Side-chain swaps in an antibody against CcmA

The target was the cell shape determination protein CcmA from Thermohalobacteraceae.

Target sequence (residues cited without a prefix): MSKSKSLMVLEKNALFQGTLNASGDIKINGIFKGDIYSANNVYISSTGKIIGNVEADNIIINGEVNGNIKAKTKIHLTENSILTGDIITKKFIIDRGAFFNGKCKRIN

Starting antibody Fv (heavy chain H: and light chain L:, each numbered sequentially): VH: EVQLVESGGGLVQPGGSLRLSCATSGFTFSEYAMSWVRQPPGKALEWLGFIRSKAQGETTEYSASVKGRFSISRDNSQSILYLQMNTLRAEDSATYYCARLMEKSMAMRYWGQGTSVTVSS VL: DIVMTQSPSSLAVSAGEKVTMSCKSSQSLYDSEYEMDALAWYQQKPGQSPKLLIYWAFVLASGVPDRFTGSGSGTDFTLTINGVQAEDLAVYYCKQSLKGHTFGGGTKLELK

In silico complex, binder last:
């Protein structure tokens, strides 16, 4: 029996304040104030904004994050991303157009 | 504002040659890989090849369908991309587009308006 | 060579409906260097040049409305339009960029 991962979505124009802890994927299209924890993937879209910390296996940013980010596998900053804060990750990829201001620590 | 403008299309006889130009503005041309894509009337898009940025050595790659007949070059001082088409065949009739490639994903971020090439006897 | 197959070849929907269309590759498009699928979606409106919608299978290109969503991985990919609008009348192409470049045959979207 196959097990599908859930997807939690904060929609555009929504605002959430608090802590989100999920086993599955998280997609942020709106404004999130606080901390996000996922056992899997977190994607911040071009309309998404995070004020706080994000921890997940894989984090892909195409929106704005102000806070610290930790990813077990990778952090990928795509074309529209704006990241202010420090990162800890095994792999860090920055696409042209992305903005990053902070310190990066690689993990083995 | 990024702009790509193709020119040089027209009517040509089978076996003939034609050189297309893609004039670019609004970005530092030499920093980007560039691609040519064609579309026969009423048909799907077909990738033809690309040329790498100056920093990556301006090397080229081609689709099997045009390798050996078409060559891509660039003039970084004038910000112009070229497609030299030799030994043209009727099946080369299409609208030809230039496009600017994104560095890692190789997606075609910006496209020109296209120029029409008709190969007919 | 990687073959890209799109389905359906055409479909017609009413404005406001949700649309899905499929793109399948003959090989995995997973790029181990970037740990992403090298798959992009393009929109071509009648009489216009193509426009990039989505790259890396799901990353929305700048200026593209968020009603467009890309999903899938490996060999199976989907483009979804949530709440189709009149200006979405177009042909939609997927393209792989893992080994050379290959476009799919396209899906034509029509509005009833």
């Amino acid at each position: 029996m196959s097990k599908s991962k859930s997807l939690m979505v904060l929609e555009k124009n929504a605002l959430f304040q608090g802590t989100l802890n999920a086993s599955g994927d998280i997609k942020i299209n709106g404004i999130f104030k606080g901390d996000i924890y996922s056992a899997n993937n977190v994607y911040i879209s071009s309309t998404g904004k995070i004020i706080g910390n994000v921890e997940a296996d894989n984090i892909i940013i195409n929106g704005e994050v102000n806070g610290n980010i930790k990813a077990k596998t990778k952090i990928h900053l795509t074309e529209n991303s704006i990241l202010t804060g420090d990162i800890i990750t095994k792999k860090f990829i920055i696409d042209r157009g992305a903005f990053f201001n902070g310190k990066c620590k690689r993990i083995n | 504002e990024v702009q790509l403008v193709e020119s040089g299309g027209g009517l040509v006889q089978p076996g003939g040659s034609l050189r297309l130009s893609c004039a670019t503005s609004g970005f530092t041309f030499s920093e980007y890989a560039m691609s040519w894509v064609r579309q026969p009337p009423g048909k799907a898009l077909e990738w033809l090849g690309f040329i790498r940025s100056k920093a990556q050595g301006e090397t080229t790659e081609y689709s099997a369908s045009v390798k050996g007949r078409f060559s891509i070059s660039r003039d970084n001082s004038q910000s112009i991309l070229y497609l030299q088409m030799n030994t043209l065949r009727a099946e080369d009739s299409a609208t030809y587009y230039c496009a600017r490639l994104m560095e890692k994903s190789m997606a075609m971020r910006y496209w020109g308006q296209g120029t029409s090439v008709t190969v007919s006897s | 060579d990687i073959v890209m197959t799109q389905s359906p070849s055409s479909l017609a929907v009413s404005a406001g409906e949700k649309v899905t269309m499929s793109c399948k590759s003959s090989q995995s498009l997973y790029d181990s260097e970037y740990e992403m699928d090298a798959l992009a979606w393009y929109q071509q409106k009648p009489g216009q040049s193509p426009k990039l919608l989505i790259y890396w299978a799901f990353v929305l290109a700048s200026g593209v409305p968020d009603r467009f969503t890309g999903s899938g991985s490996g060999t199976d990919f989907t483009l979804t339009i949530n709440g189709v609008q009149a200006e979405d009348l177009a042909v939609y192409y997927c393209k792989q960029s893992l080994k050379g470049h290959t476009f799919g045959g396209g899906t034509k979207l029509e509005l009833k």

Every structure and binding outcome here was predicted by computation, and none was measured.

The binder bearing L:M36E+L:L60Q+L:S62H was predicted to engage the target less tightly than the parent sequence, the best design so far. In CDR-L1, L:Met36 had packed against Ile60 and His76, whereas glutamate formed a salt bridge with Lys74, and neighboring L:Glu35 stopped packing on that lysine. In CDR-L2, L:Gln60 kept its backbone hydrogen bond to Asn62 and added one to Tyr43, while L:His62 only grazed Ser46 and Asn80. The new polar contacts may not have repaid the lost packing.

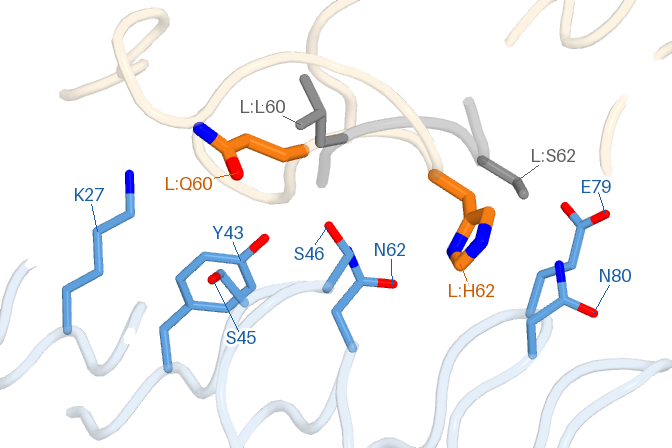
L:L60Q and L:S62H near Tyr43, Ser46, Asn62 and Asn80, with old side chains gray, new ones orange and target residues blue. Each close-up shows one of several predicted models, with close polar atoms joined by dashes; only those that persist from model to model count as bonds in the text.

Against the target, the L:M36E+L:S62H variant was predicted to perform far worse than the parent sequence. It gave up the methionine that had rested on Ile60 and His76, and it could not be placed reliably, so there were no new contacts to explain the size of the drop.

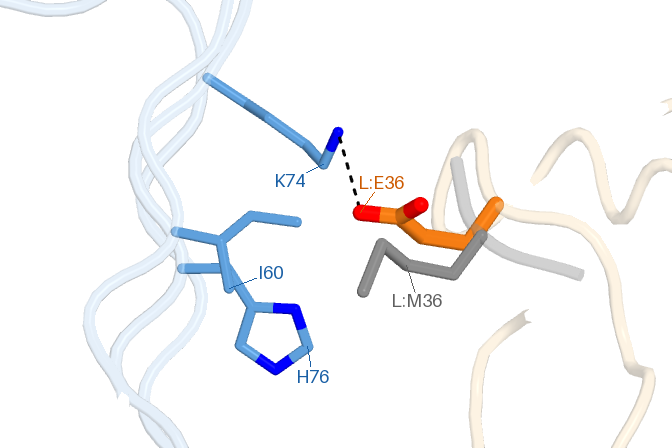
L:M36E beside Ile60, Lys74 and His76.

In our computational screen, L:M36E+L:W56I+L:S62H was predicted to strengthen binding, and it became the parent sequence. L:Glu36 now packed against Lys74 and His76, with a salt bridge to the first and a hydrogen bond to the second. In CDR-L2, L:Trp56 had lain against His76, but isoleucine only brushed it, and L:His62 made just glancing contacts. Only L:W56I separated this variant from the previous one, so removing the bulky ring plausibly let the glutamate reach His76.

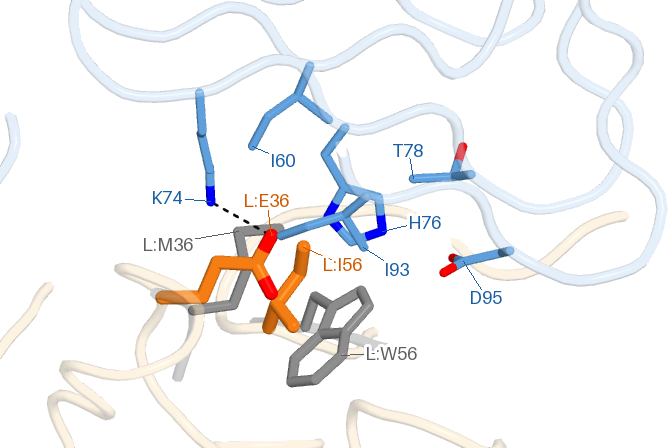
L:M36E and L:W56I around Ile60, Lys74 and His76.

Following L:Y55L, the modelled complex was much less stable and had no dependable arrangement. This framework tyrosine had only skimmed Thr78, Glu79 and Asp95 in the parent sequence, so its contacts did not explain the loss. Its ring may have supported nearby binding loops.

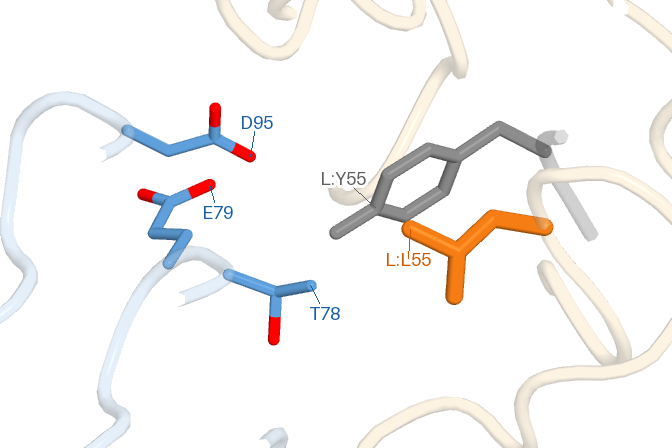
L:Y55L near Thr78, Glu79 and Asp95.

The binder bearing L:Y34S+L:E36P was expected to engage the target far less tightly than the parent sequence, and its position was uncertain. In CDR-L1, L:Tyr34 had packed on Ile93 and hydrogen-bonded to Lys74 through its backbone. Serine offers little packing surface, and proline cannot replace the glutamate's bonds to Lys74 and His76, so either swap could have been responsible.

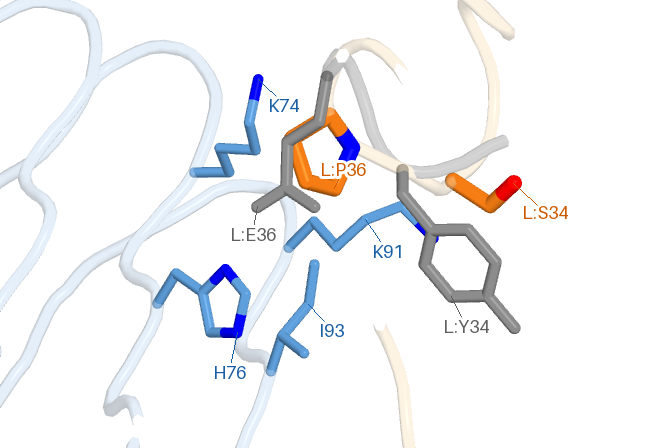
L:Y34S and L:E36P facing Lys74, His76, Lys91 and Ile93.

Against the target, the L:V59F variant performed far worse in prediction than the parent sequence, yielding no trustworthy complex. L:Val59 in CDR-L2 had fitted against Tyr43 and Asn62. Phenylalanine is also hydrophobic, but was probably too large for that space.

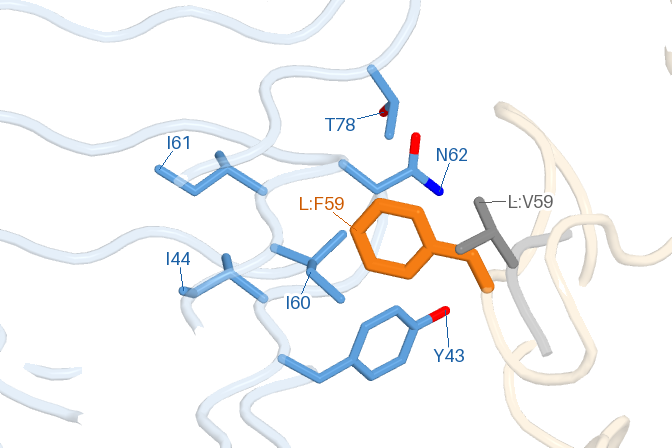
L:V59F among Tyr43, Ile60, Asn62 and Thr78.

L:E33Y+L:V59I was predicted to weaken binding sharply, again leaving the placement unresolved. L:Glu33 in CDR-L1 had made a backbone hydrogen bond to Lys91, and tyrosine removed a negative charge near that lysine. Isoleucine may have crowded Tyr43 and Asn62, but the two effects could not be separated.

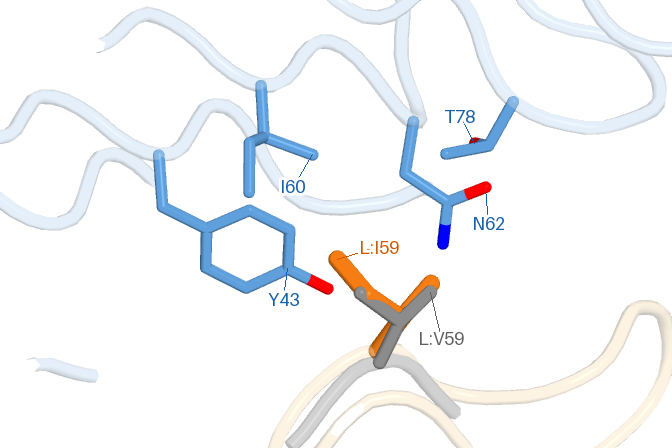
L:V59I beside Tyr43, Ile60, Asn62 and Thr78.

Following H:Y32I+L:E36R+L:F58P, the computed complex was far less stable, with no reliable geometry. H:Tyr32 in CDR-H1 had packed on Arg96, and L:Phe58 in CDR-L2 on Tyr43 and Ile60. Both rings were lost, and arginine put a positive charge where glutamate had paired with Lys74. Any of these could have hurt.

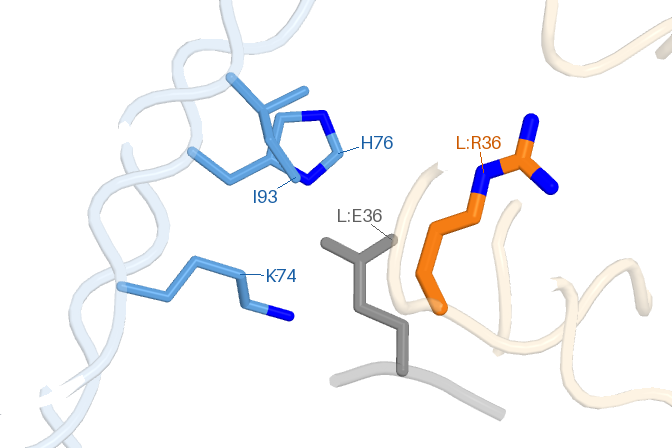
L:E36R next to Lys74, His76 and Ile93.

The binder bearing H:Y32E+L:Y34S+L:E36V was predicted to hold the target much less tightly than the parent sequence and could not be positioned with confidence. Glutamate might in principle have paired with Arg96, but the variant shed the tyrosines that had packed on Arg96 and Ile93, along with the carboxylate serving Lys74 and His76.

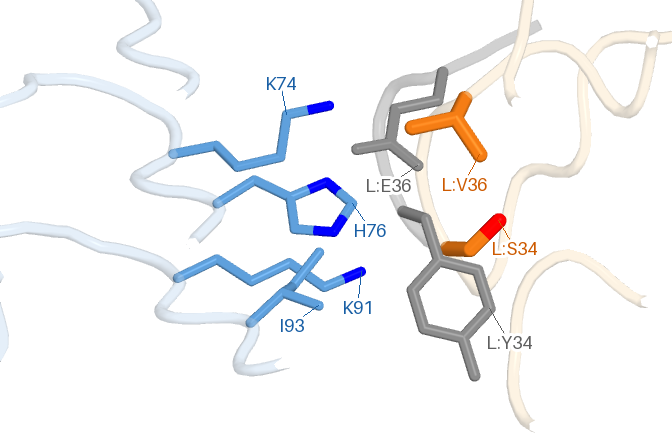
L:Y34S and L:E36V near Lys74, His76, Lys91 and Ile93.

Against the target, the L:Y34G+L:E35Q+L:I56V variant was computed to fare far worse than the parent sequence, without a credible binding mode. Glycine removed the side chain resting on Ile93, glutamine lacked the charge for L:Glu35's salt bridge with Lys91, and valine shortened a residue that had scarcely reached the target. No single swap could be blamed.

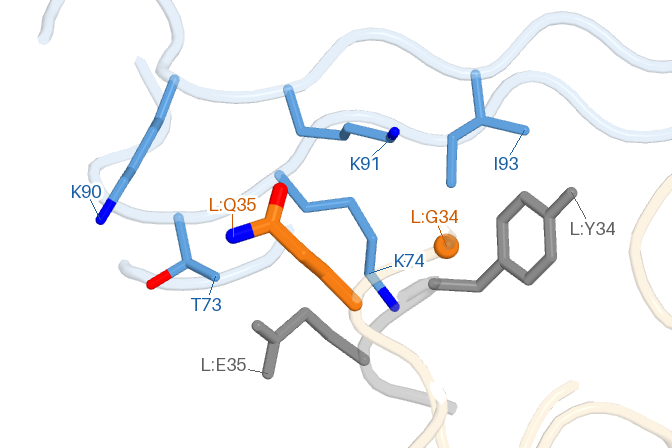
L:Y34G and L:E35Q near Thr73, Lys74, Lys91 and Ile93.

In the screen, L:Y34R was predicted to weaken binding. Arginine lost the tyrosine's packing on Ile93 and the backbone bond to Lys74, making only faint contacts. H:Lys104 also lost its hydrogen bond to the Ile94 backbone, L:Ser32 its bond to Lys91, and L:Glu35 its packing there. The tyrosine seemed to steady its neighbors, and a positive charge probably sat poorly near two target lysines.

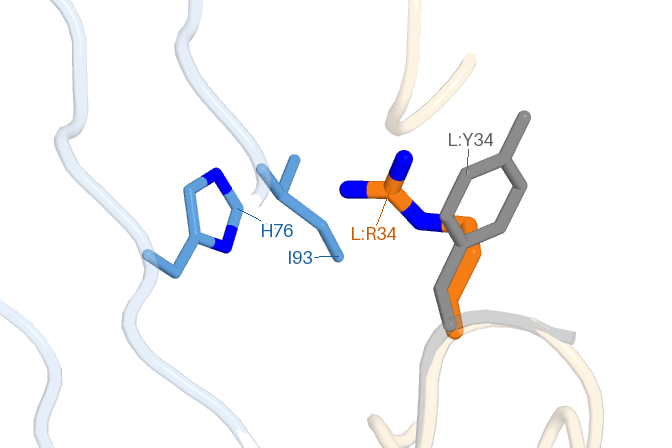
L:Y34R beside His76 and Ile93.

Following H:K104N, the modelled complex was more stable, and this variant became the parent sequence. Like the lysine, asparagine at this CDR-H3 position packed on Ile93 and hydrogen-bonded to the Ile94 backbone, but it added a hydrogen bond to Asp95. A short, neutral amide apparently fitted better than a long, flexible cation, even beside an acidic residue.

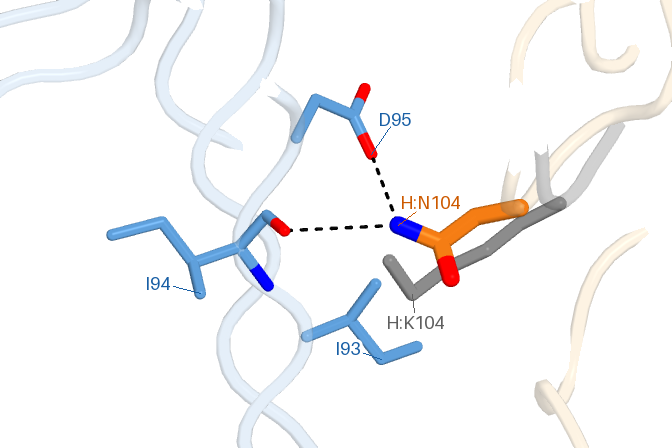
H:K104N alongside Ile93, Ile94 and Asp95.

The binder bearing L:L60Q was predicted to engage the target about as tightly as the parent sequence, which was retained. The hydrogen bond to Asn62 persisted, and L:Val59 picked up packing on Ile60. That bond came from the binder's backbone, which likely explains why the side chain mattered little here.

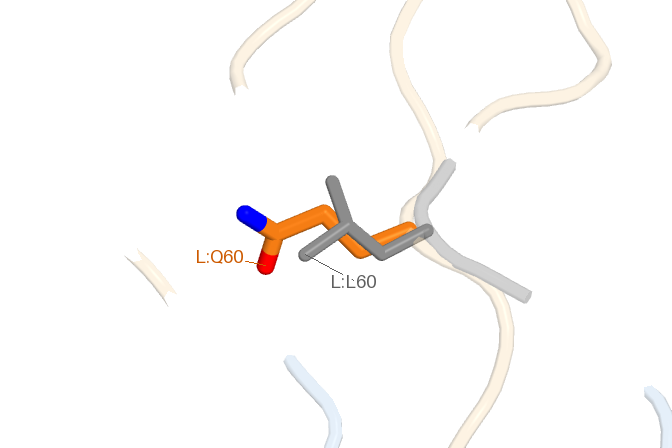
L:L60Q, with no target residue close enough to be drawn.

Against the target, the L:E36A variant was predicted to perform far worse than the parent sequence, and no convincing complex emerged. Alanine can supply neither the salt bridge to Lys74 nor the hydrogen bond to His76. This lone swap showed how heavily the parent sequence relied on the glutamate.

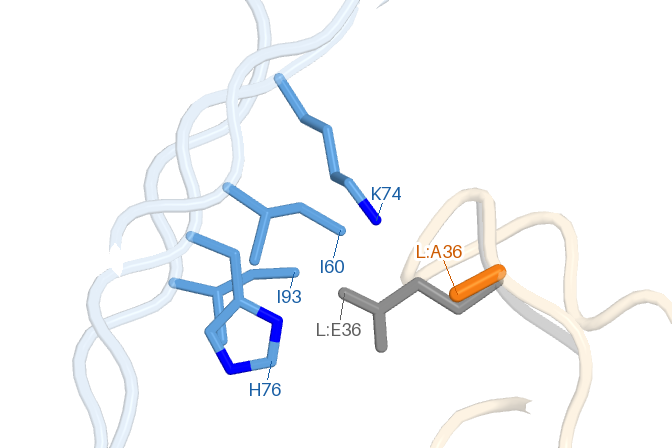
L:E36A laid onto the earlier design's pose, near Ile60, Lys74, His76 and Ile93.

H:N104G+L:E36S+L:I56L was predicted to weaken binding greatly, leaving the binder's orientation in doubt. Glycine removed the side chain lying along Ile93 and Asp95, while leucine reshaped a marginal contact. Serine, short and uncharged, could not form the Lys74 salt bridge, which might have been enough given the alanine result.

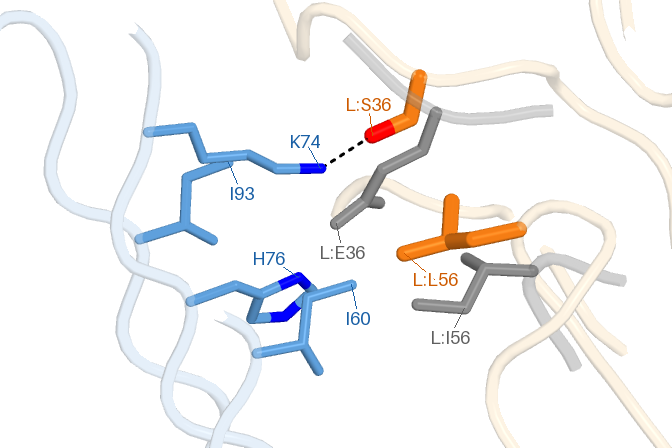
L:E36S and L:I56L around Ile60, Lys74, His76 and Ile93.

Following L:Y34D, the predicted complex was less stable. Aspartate still packed on Ile93, but the backbone bond to Lys74 disappeared, as did H:Asn104's bond to Ile94 and the same Lys91 contacts lost with arginine. Since both charges did harm, the tyrosine's shape probably mattered more than electrostatics.

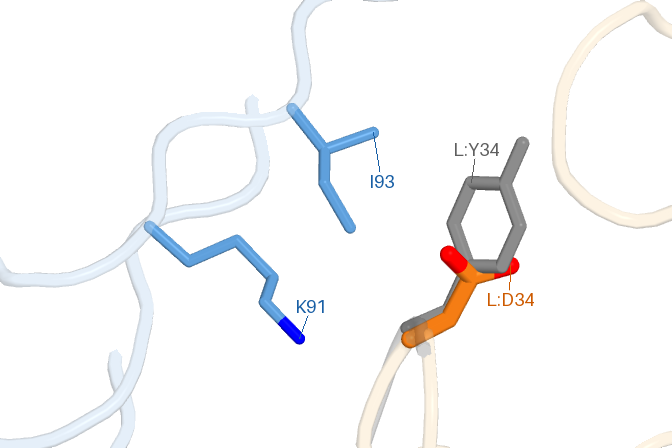
L:Y34D near Lys91 and Ile93.

The binder bearing H:M102I+L:E35T was predicted to engage the target more tightly than the parent sequence, and replaced it. In CDR-H3, methionine had hardly reached Glu79 and Asp95, whereas isoleucine packed on Asp95, and H:Arg100 gained a salt bridge with Glu79. L:Thr35 kept the packing on Thr73 and the backbone bond to Lys74, but gave up the Lys91 salt bridge and packing. The heavy-chain gains may have outweighed that loss, though neither swap was tested alone.

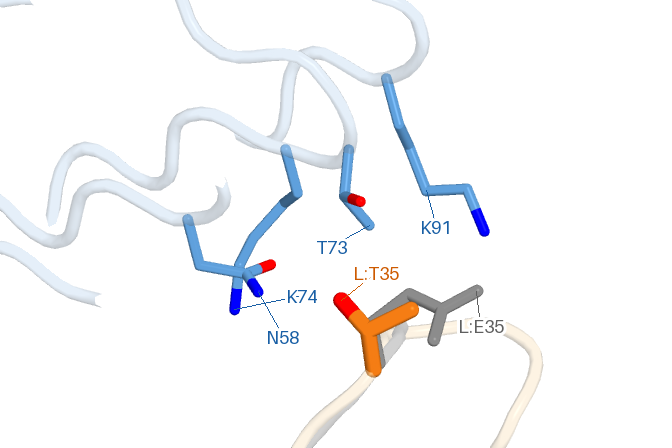
L:E35T among Asn58, Thr73, Lys74 and Lys91.

The best design overall carried H:M102I+H:K104N+L:E35T+L:M36E+L:W56I+L:S62H. It was predicted to bind far better than the starting antibody, with a confidently modelled interface.

Final sequence: VH: EVQLVESGGGLVQPGGSLRLSCATSGFTFSEYAMSWVRQPPGKALEWLGFIRSKAQGETTEYSASVKGRFSISRDNSQSILYLQMNTLRAEDSATYYCARLIENSMAMRYWGQGTSVTVSS VL: DIVMTQSPSSLAVSAGEKVTMSCKSSQSLYDSEYTEDALAWYQQKPGQSPKLLIYIAFVLAHGVPDRFTGSGSGTDFTLTINGVQAEDLAVYYCKQSLKGHTFGGGTKLELK

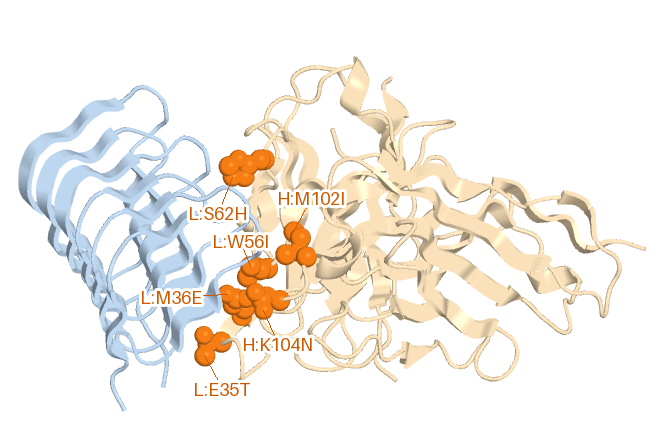
The whole final complex, with the target pale blue, the binder pale orange and side chains that differ from the start as orange spheres.

Against CcmA, the predictions favor a glutamate at L:36 to bridge Lys74 and His76, paired with isoleucine instead of tryptophan at L:56. Along Ile93 to Asp95, they favor the ring of L:Tyr34 and the small amide of H:Asn104, with H:Ile102 packing alongside. The Tyr43, Ile60 and Asn62 patch was served by aromatic L:Phe58 and compact L:Val59, while L:60 accepted leucine or glutamine.

Around that core, the best model paired H:Arg100 and H:Arg109 with Glu79 and L:Asp66 with Lys12, and rested H:Glu31 and H:Tyr32 on Arg96. L:His62 ended up packing on Ser46 and Asn80 and hydrogen-bonding to Asn62 and Glu79, although its contribution was never isolated. The salt bridge from L:35 to Lys91 appeared dispensable. The predictions argue against stripping the carboxylate from L:36, putting either charge at L:34, placing a bulky ring at L:59, or trading framework L:Tyr55 for leucine, however slight its contacts looked.